The target is a bacterial toxin of the PemK/MazF family, from a type II toxin-antitoxin system. Its binding site spans helices, strands and loops, mixing aliphatic and aromatic side chains with charged ones.

Target sequence: MVHGRGIQTLTQFEIWWADLPKPAGRRPVLLLSRSSAYSYLHKFIVAEITTTVRGIPIEVALGTREGLHKTCVVNCDNLRTIARSALVRKLGSLHPGRHPEVKRAVGYAFSWIELIGLI

The starting design, a 68-residue minibinder: GEEEEEEDSDYGASSAAAAAAARSREYLVDRLREALGLQGASEDEVVIRFASKFLDDEELRRFLRLRQ

Co-folded model of the target and the binder:
């Protein structure tokens, strides 16, 4: 159960600490499932966040503005589905003006011209 | 002097870094297939199902139109 008080709504592109299966363990993740889904889904898609930077187009840089303690990237080719119960606490969210960066990175990772061109 | 040498391999967890390396499209689609529980689904089915979970309705309609 997420520990938040009051209204605990989840929104696409929020950043949360999450307990992932071994060997990853507790890691920050970026919520990728569309916002309308969180009211009825028990599992949803996230991208892992890591401090290991490779400098490739599928990475999106994140930092203290997103609630992270140091410079990180989200790897848009390393997606997984997690249970809502795996979320530990919210760290922050990606500014709406940066959402296209993530969508473009997903498009590059999977070579989806339709997604790259949509943004 | 020159920048040393160094390689940045000491900066982070190596197992997550290995998973972050660029992957072939086939590998990535297989990971999505597993994550979405779509055993046996074609690549096209996996892509459409992921897009339906990732994009809002307007974006999804445009995405599907562009794939025709």
């Amino acid at each position: 159960m997420v520990h938040g008080r009051g209204i605990q709504t989840l929104t696409q592109f929020e950043i949360w600490w999450a307990d992932l299966p071994k060997p990853a363990g507790r890691r920050p993740v970026l919520l990728l499932s569309r916002s309308s889904a969180y009211s009825y889904l028990h599992k949803f898609i996230v991208a892992e966040i890591t401090t290991t930077v490779r400098g490739i187009p599928i990475e999106v840089a994140l930092g203290t503005r997103e609630g992270l303690h140091k410079t990180c990237v989200v790897n848009c080719d390393n997606l997984r589905t997690i249970a809502r119960s795996a979320l530990v606490r919210k760290l922050g969210s990606l500014h709406p003006g940066r959402h296209p960066e993530v969508k473009r990175a997903v498009g590059y990772a999977f070579s989806w011209i339709e997604l790259i061109g949509l943004i | 002097g020159e920048e040393e040498e160094e390689e940045d391999s000491d900066y982070g967890a190596s197992s997550a870094a290995a998973a972050a390396a660029a992957r072939s499209r086939e590998y990535l689609v297989d990971r999505l297939r597993e994550a979405l529980g779509l055993q046996g689904a074609s690549e096209d089915e996996v892509v459409i199902r992921f897009a339906s979970k990732f994009l809002d309705d307007e974006e999804l309609r445009r995405f599907l139109r562009l794939r025709q």

All structures and binding outcomes here come from computation, not measurement. Replacements are always in the binder, and each trial is compared with the parent sequence, the best design up to that point.

Trial 1. Does Phe54Leu/Glu59Phe confer improved recognition of the target?

Prediction: No, recognition worsens greatly. In the parent, Phe54 rests against target Leu32, Lys103 and Val106, while Glu59 forms a salt bridge with Lys103. The variant has no reliable modelled placement. Shrinking the aromatic side chain, removing the charge, or both could be responsible.

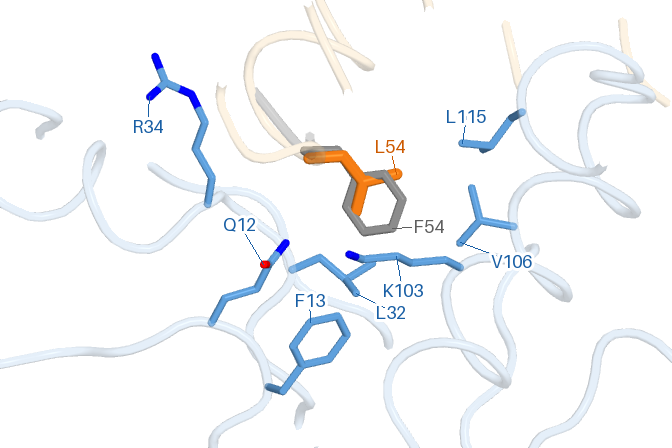
Phe54Leu near target Leu32, Lys103 and Val106, with the old side chain gray, the new one orange and target residues blue. Throughout, dashed lines are the polar contacts of just the one model drawn; the discussion ignores those that don't recur across predictions.

Trial 2. Is Ala35Asn/Leu55Gln a gain, a loss or neutral for binding?

Prediction: A large loss. The parent's Ala35 and Leu55 use their backbones to hydrogen-bond with target Thr81 and Arg34, respectively, and Leu55 also touches target Leu115. The variant cannot be positioned with confidence. Polar glutamine may suit that leucine contact poorly, but neither replacement is isolated.

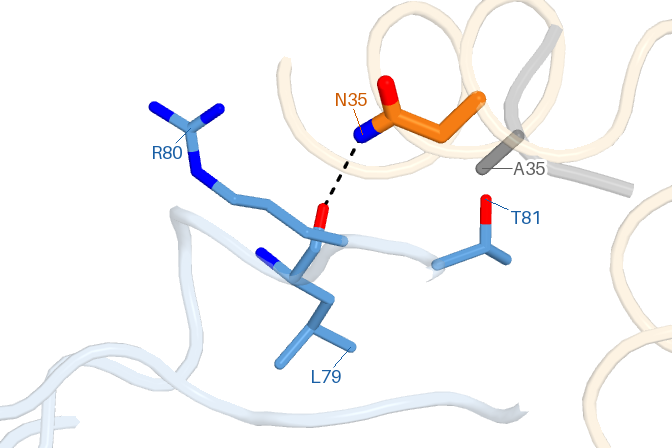
Ala35Asn beside target Leu79, Arg80 and Thr81.

Trial 3. Is binding preserved in the Ala17Gly/Arg31Ser variant?

Prediction: Yes, essentially preserved. Neither position contacts the target consistently, before or after. The binder shifts, and its Phe63 and Arg67 lose interactions with target Glu114, apparently at little cost. The parent stays.

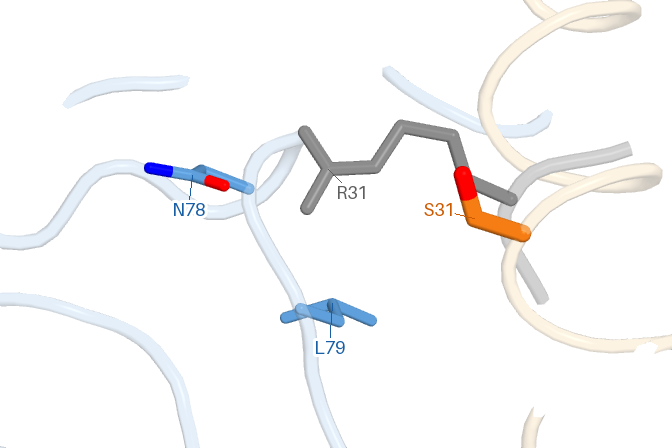
Arg31Ser near target Asn78 and Leu79.

Trial 4. Would one anticipate Ala18Gly/Val47Leu to bind less well than the parent sequence?

Prediction: No, comparable binding is anticipated. Position 18 has no lasting contact. In helix 4, Val47 lies against target Trp112, and the longer leucine also reaches target Phe110. The extra hydrophobic contact brings no evident benefit, and the pair is not kept.

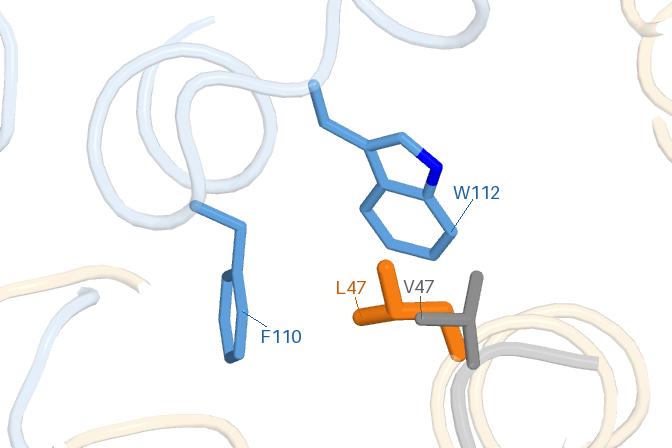
Val47Leu with target Phe110 and Trp112.

Trial 5. What is the expected binding outcome of Asp56Glu/Leu66Val?

Prediction: Probably unchanged binding. Loop residue Asp56 only grazes target Arg34, whereas glutamate forms a salt bridge with it and hydrogen-bonds to target Ser35 and Ser36. Binder Leu55, however, loses its backbone bond to Arg34, possibly offsetting this. Val66 touches target Glu114 as leucine does. The parent stays.

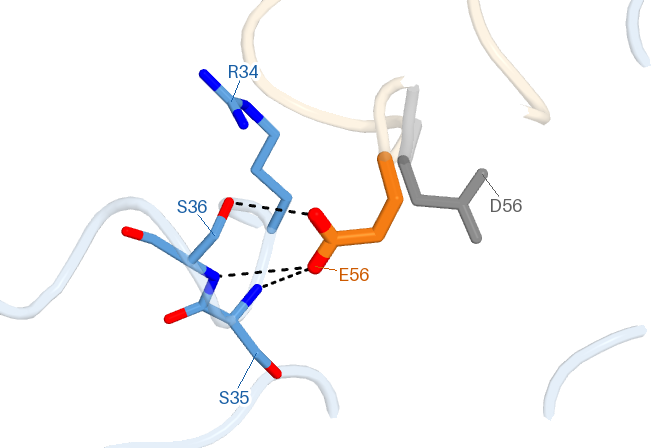
Asp56Glu beside target Arg34, Ser35 and Ser36.

Trial 6. Does Leu32Gln/Val47Thr improve recognition of the target?

Prediction: No; recognition is about the same. In helix 3, Leu32 touches target Leu79 and Phe110, and glutamine retains only Phe110. Thr47 still meets target Trp112. Both positions seem to tolerate some polarity, although new contacts from binder Tyr11 may compensate. Neither replacement is kept.

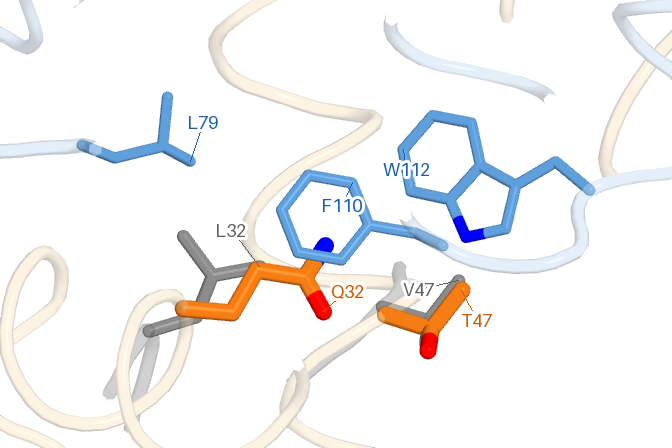
Leu32Gln and Val47Thr with target Leu79, Phe110 and Trp112.

Trial 7. Does Val29Leu/Ala35Glu count as gain, loss or neutral?

Prediction: Gain. Glu35 retains alanine's backbone bond to target Thr81, adds a side-chain bond to that residue's backbone, and lies against target Arg80, where a negative charge should be welcome. Leu29, like valine, only brushes the target. Binder Leu32 and Glu43 also gain contacts with target Trp112, so the credit cannot be assigned to one replacement. This variant becomes the parent sequence.

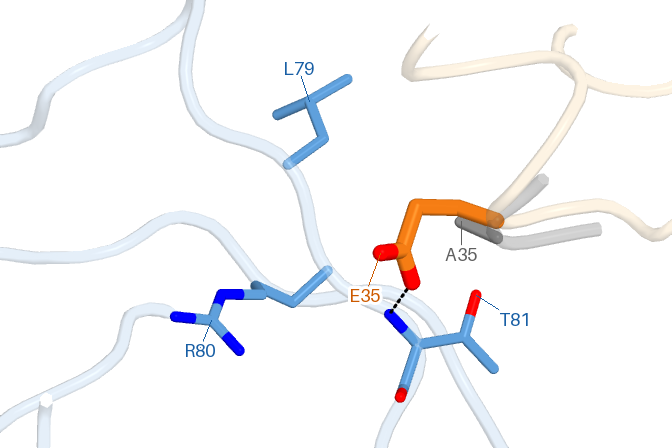
Ala35Glu beside target Leu79, Arg80 and Thr81.

Trial 8. Is binding preserved with Arg25Thr/Phe63Arg?

Prediction: No, it is reduced. Thr25 still touches target Phe110 but lacks arginine's hydrogen bond to its backbone. In helix 5, Phe63 covers target Glu114, Leu115 and Leu118; arginine bonds to the Glu114 backbone but gives up Leu118. A charged group may fit this leucine patch less well than a ring. The parent stays.

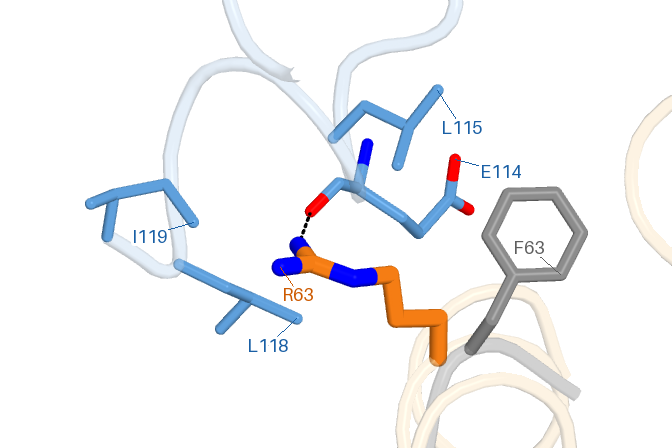
Phe63Arg near target Glu114, Leu115 and Leu118.

Trial 9. Would one anticipate weaker binding from Leu32Phe/Glu43Arg?

Prediction: Yes, weaker binding is anticipated. Leu32 contacts target Phe110 and Trp112, but phenylalanine meets target Ile45 and Leu79 instead. Arg43 trades glutamate's hydrogen bond to Trp112 for bonds to the backbone of target Phe110 and Ser111. The binder shifts, perhaps to accommodate the larger side chains, and the pair is dropped.

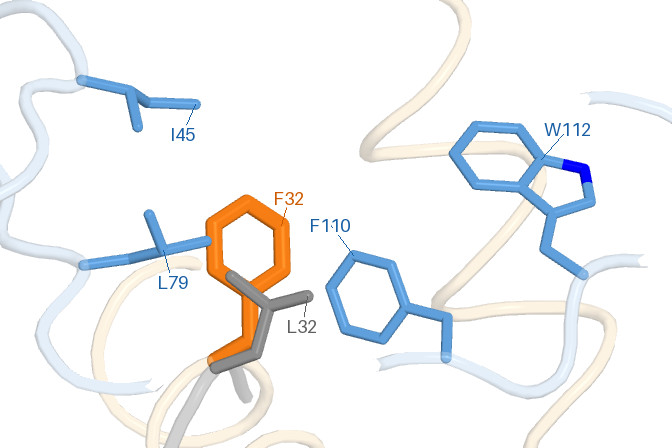
Leu32Phe among target Ile45, Leu79, Phe110 and Trp112.

Trial 10. What binding outcome is expected of Glu7Ile/Lys53Gln?

Prediction: Probably improved binding. Glu7 has no stable contact, and isoleucine only skims target Thr51 and His69. Gln53 retains lysine's backbone bond to target Arg34 and its contact with target Ile45, while binder Glu35 gains another bond to target Thr81. Removing a positive charge near Arg34 may help, though the contacts explain little. Both replacements enter the parent sequence.

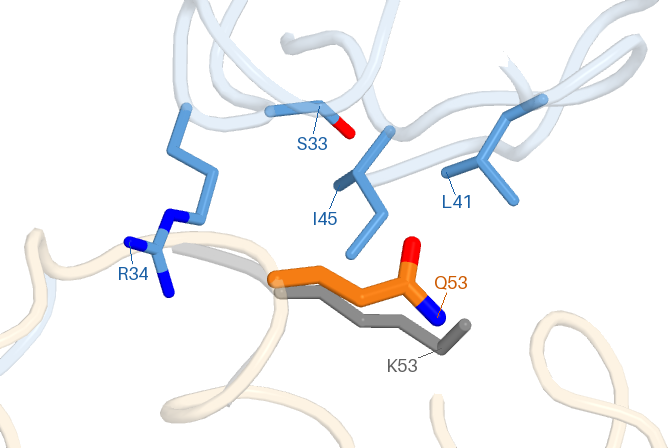
Lys53Gln near target Arg34, Leu41 and Ile45.

Trial 11. Does Glu35Lys/Asp56Glu confer better recognition?

Prediction: No, recognition worsens. Lys35 turns a salt bridge with target Arg80 into a meeting of like charges and loses the side-chain bonds to target Thr81. Glu56 again reaches target Ser35 and Ser36. Since Asp56Glu was tolerated in trial 5, the charge reversal is the likelier cause. The parent stays.

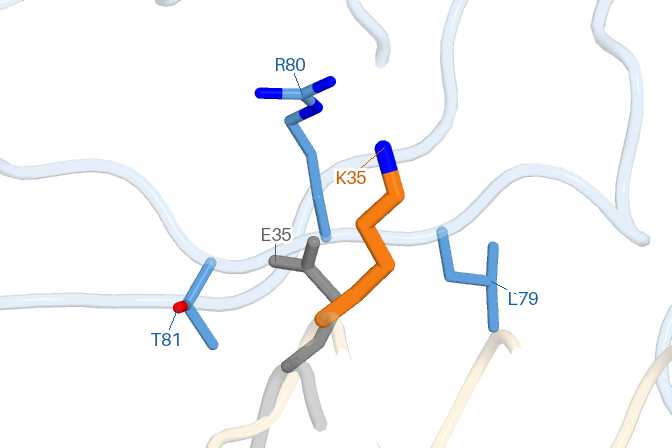
Glu35Lys beside target Arg80 and Thr81.

Trial 12. Which label fits Leu28Tyr/Asp57Glu: gain, loss or neutral?

Prediction: Loss. Leu28 sits against target Asp77, Ala109 and Phe110; tyrosine adds a hydrogen bond to Asp77 but leaves Ala109. Glu57 loses aspartate's salt bridge with target Arg34 despite carrying the same charge, suggesting that length matters here. Either change could be costly, and neither is kept.

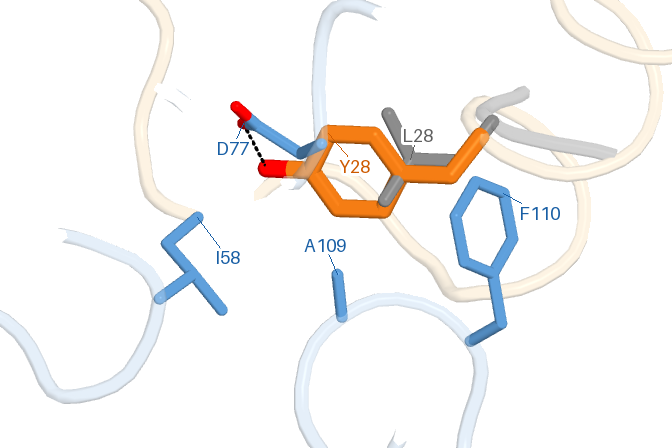
Leu28Tyr with target Asp77, Ala109 and Phe110.

Trial 13. Does the Leu28Ile/Phe50Tyr variant preserve binding?

Prediction: No, it is greatly reduced. Ile28 keeps leucine's partners. Phe50, in helix 4, nestles among target Ile45, Leu79, Val106 and Trp112, and tyrosine retains these and adds Phe110. Its hydroxyl, however, enters hydrophobic surroundings with no hydrogen bond to the target, a plausible penalty. Binder Glu43 also loses its bond to Trp112. The parent stays.

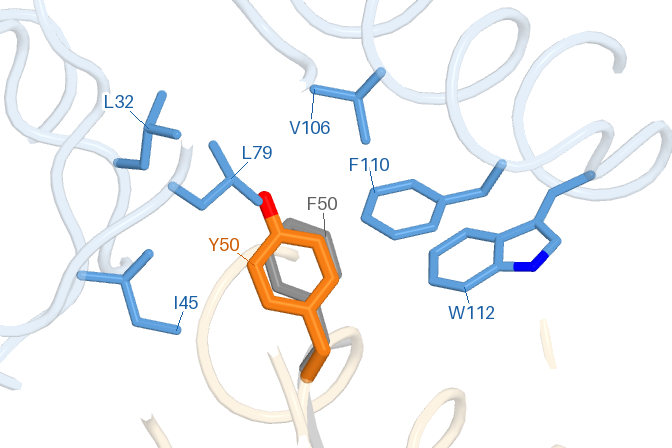
Phe50Tyr among target Ile45, Leu79, Val106, Phe110 and Trp112.

Trial 14. Should one anticipate Asp8Glu/Ser15Ala to bind less well than the parent sequence?

Prediction: No, similar binding is anticipated. Glu8, in helix 1, loses aspartate's salt bridge with target Lys70, which therefore seems to contribute little. Position 15 has no regular partner in either form. The pair is not adopted.

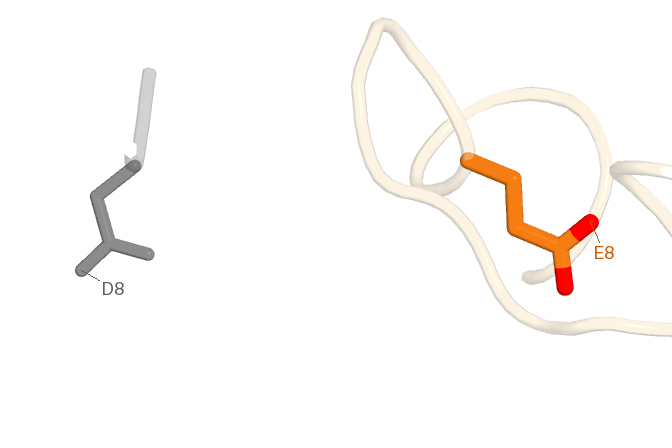
Asp8Glu, with the old binder laid onto the new pose and no target residue close enough to draw.

Trial 15. What is the expected effect of Glu5Gln/Ala18Met on binding?

Prediction: Probably no change. Gln5 gives up glutamate's contact with target Trp17, and methionine at position 18 engages the target no more than alanine does. Both positions appear peripheral. The parent stays.

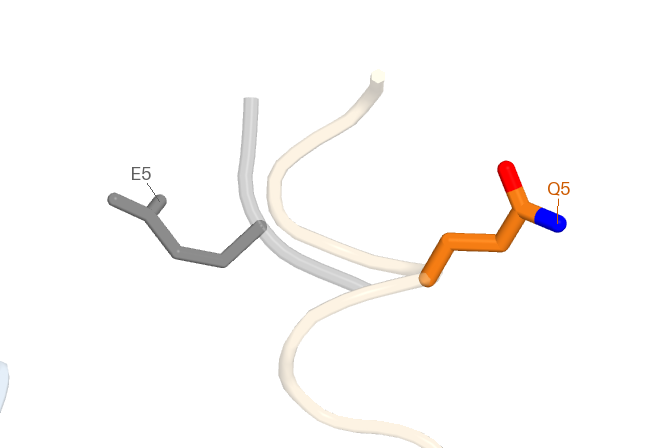
Glu5Gln, with the old binder overlaid on the new pose and no target residue within drawing range.

Trial 16. Does Glu6Ala/Leu28Ile improve recognition?

Prediction: No; recognition is essentially unaffected. Position 6 makes no steady contact, and Ile28 again matches leucine against target Asp77, Ala109 and Phe110. Binder Glu43 loses its bond to target Trp112 here too, which points to Phe50Tyr as the main liability in trial 13. The parent stays.

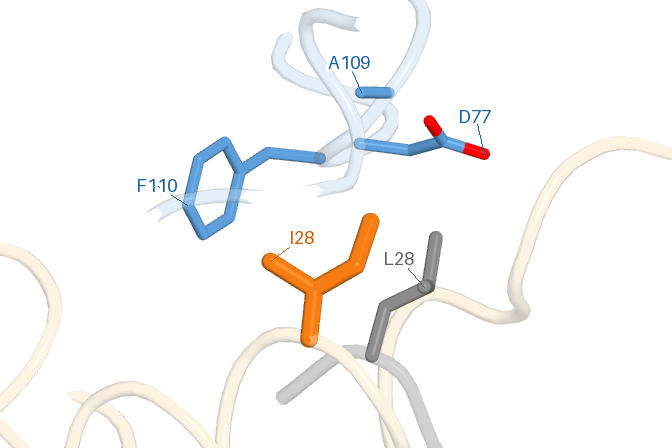
Leu28Ile with target Asp77, Ala109 and Phe110.

Trial 17. Is Asp10Leu/Val47Ala a gain, a loss or neutral?

Prediction: Gain. Asp10 scarcely reaches target Arg27, whereas Leu10 hydrogen-bonds to it through the binder backbone. Ala47 keeps valine's contact with target Trp112. Helix 1 may be better seated, but the two effects cannot be separated. This variant becomes the parent sequence.

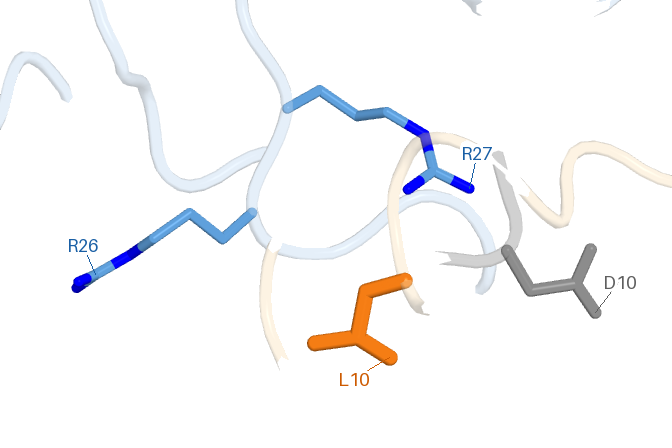
Asp10Leu beside target Arg26 and Arg27.

Trial 18. Is binding preserved with Tyr11Phe/Ala47Gln?

Prediction: No, it is reduced. Tyr11 lies against target Trp17, Pro28 and Thr51, but phenylalanine holds no stable contact. Gln47 stays on target Trp112 and bonds to target Glu114, while the binder shifts and its Arg67 loses a salt bridge with Glu114. Either the missing hydroxyl or the longer glutamine might prompt the shift. The parent stays.

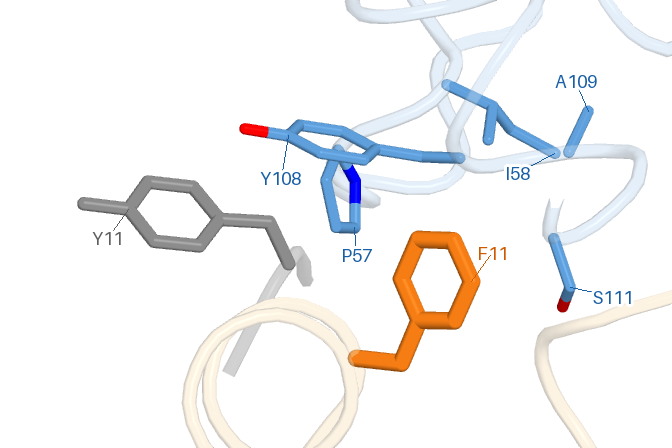
Tyr11Phe, with the old binder laid onto the new pose, near target Pro57, Ile58 and Tyr108.

Trial 19. Would one anticipate Ala13Glu/Arg25Ile to bind less well than the parent sequence?

Prediction: No, comparable binding is anticipated. Glu13 brushes target Pro23, Ala24 and Arg27, where alanine has no lasting contact. Ile25 only skims target Phe110 and its neighbors, losing arginine's bond to the Phe110 backbone. That bond thus seems dispensable, making Phe63Arg the stronger suspect in trial 8. The parent stays.

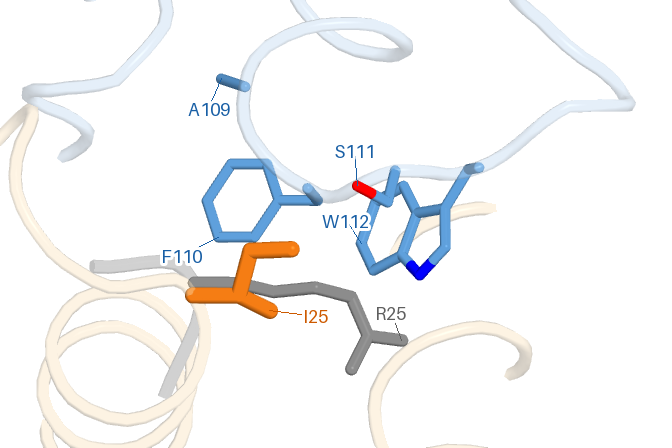
Arg25Ile near target Ala109, Phe110, Ser111 and Trp112.

The best design is that of trial 17, carrying Glu7Ile/Asp10Leu/Val29Leu/Ala35Glu/Val47Ala/Lys53Gln. It is predicted to bind far better than the starting design, with a confidently modelled interface.

Final sequence: GEEEEEIDSLYGASSAAAAAAARSREYLLDRLREELGLQGASEDEVAIRFASQFLDDEELRRFLRLRQ

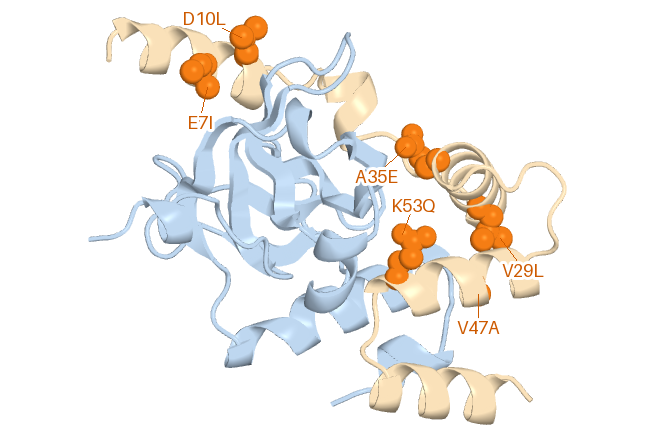
The final complex, with the target pale blue, the binder pale orange and side chains that differ from the start as orange spheres.

The predictions favor a hydrophobic center on the binder: Phe50 against target Ile45, Leu79, Val106 and Trp112, with aliphatic residues at 28 and 32 on target Phe110 and a small one at 47. Binder Phe54, Leu55 and Phe63 extend this contact across target Leu32 and Leu115, and Tyr11 holds helix 1 against target Trp17 and Pro28.

Around that center, the predictions favor acidic binder residues facing the target's basic ones: Glu35 at Arg80, Asp57 at Arg34 and Glu59 at Lys103, with neutral Gln53 beside Arg34. Because replacements come in pairs, these individual preferences remain inferences. The clearest things to avoid are a hydroxyl on the ring at binder position 50 and a positive charge at 35, with caution also about polar replacements at 55 and 63 and bulky rings at 28 and 32.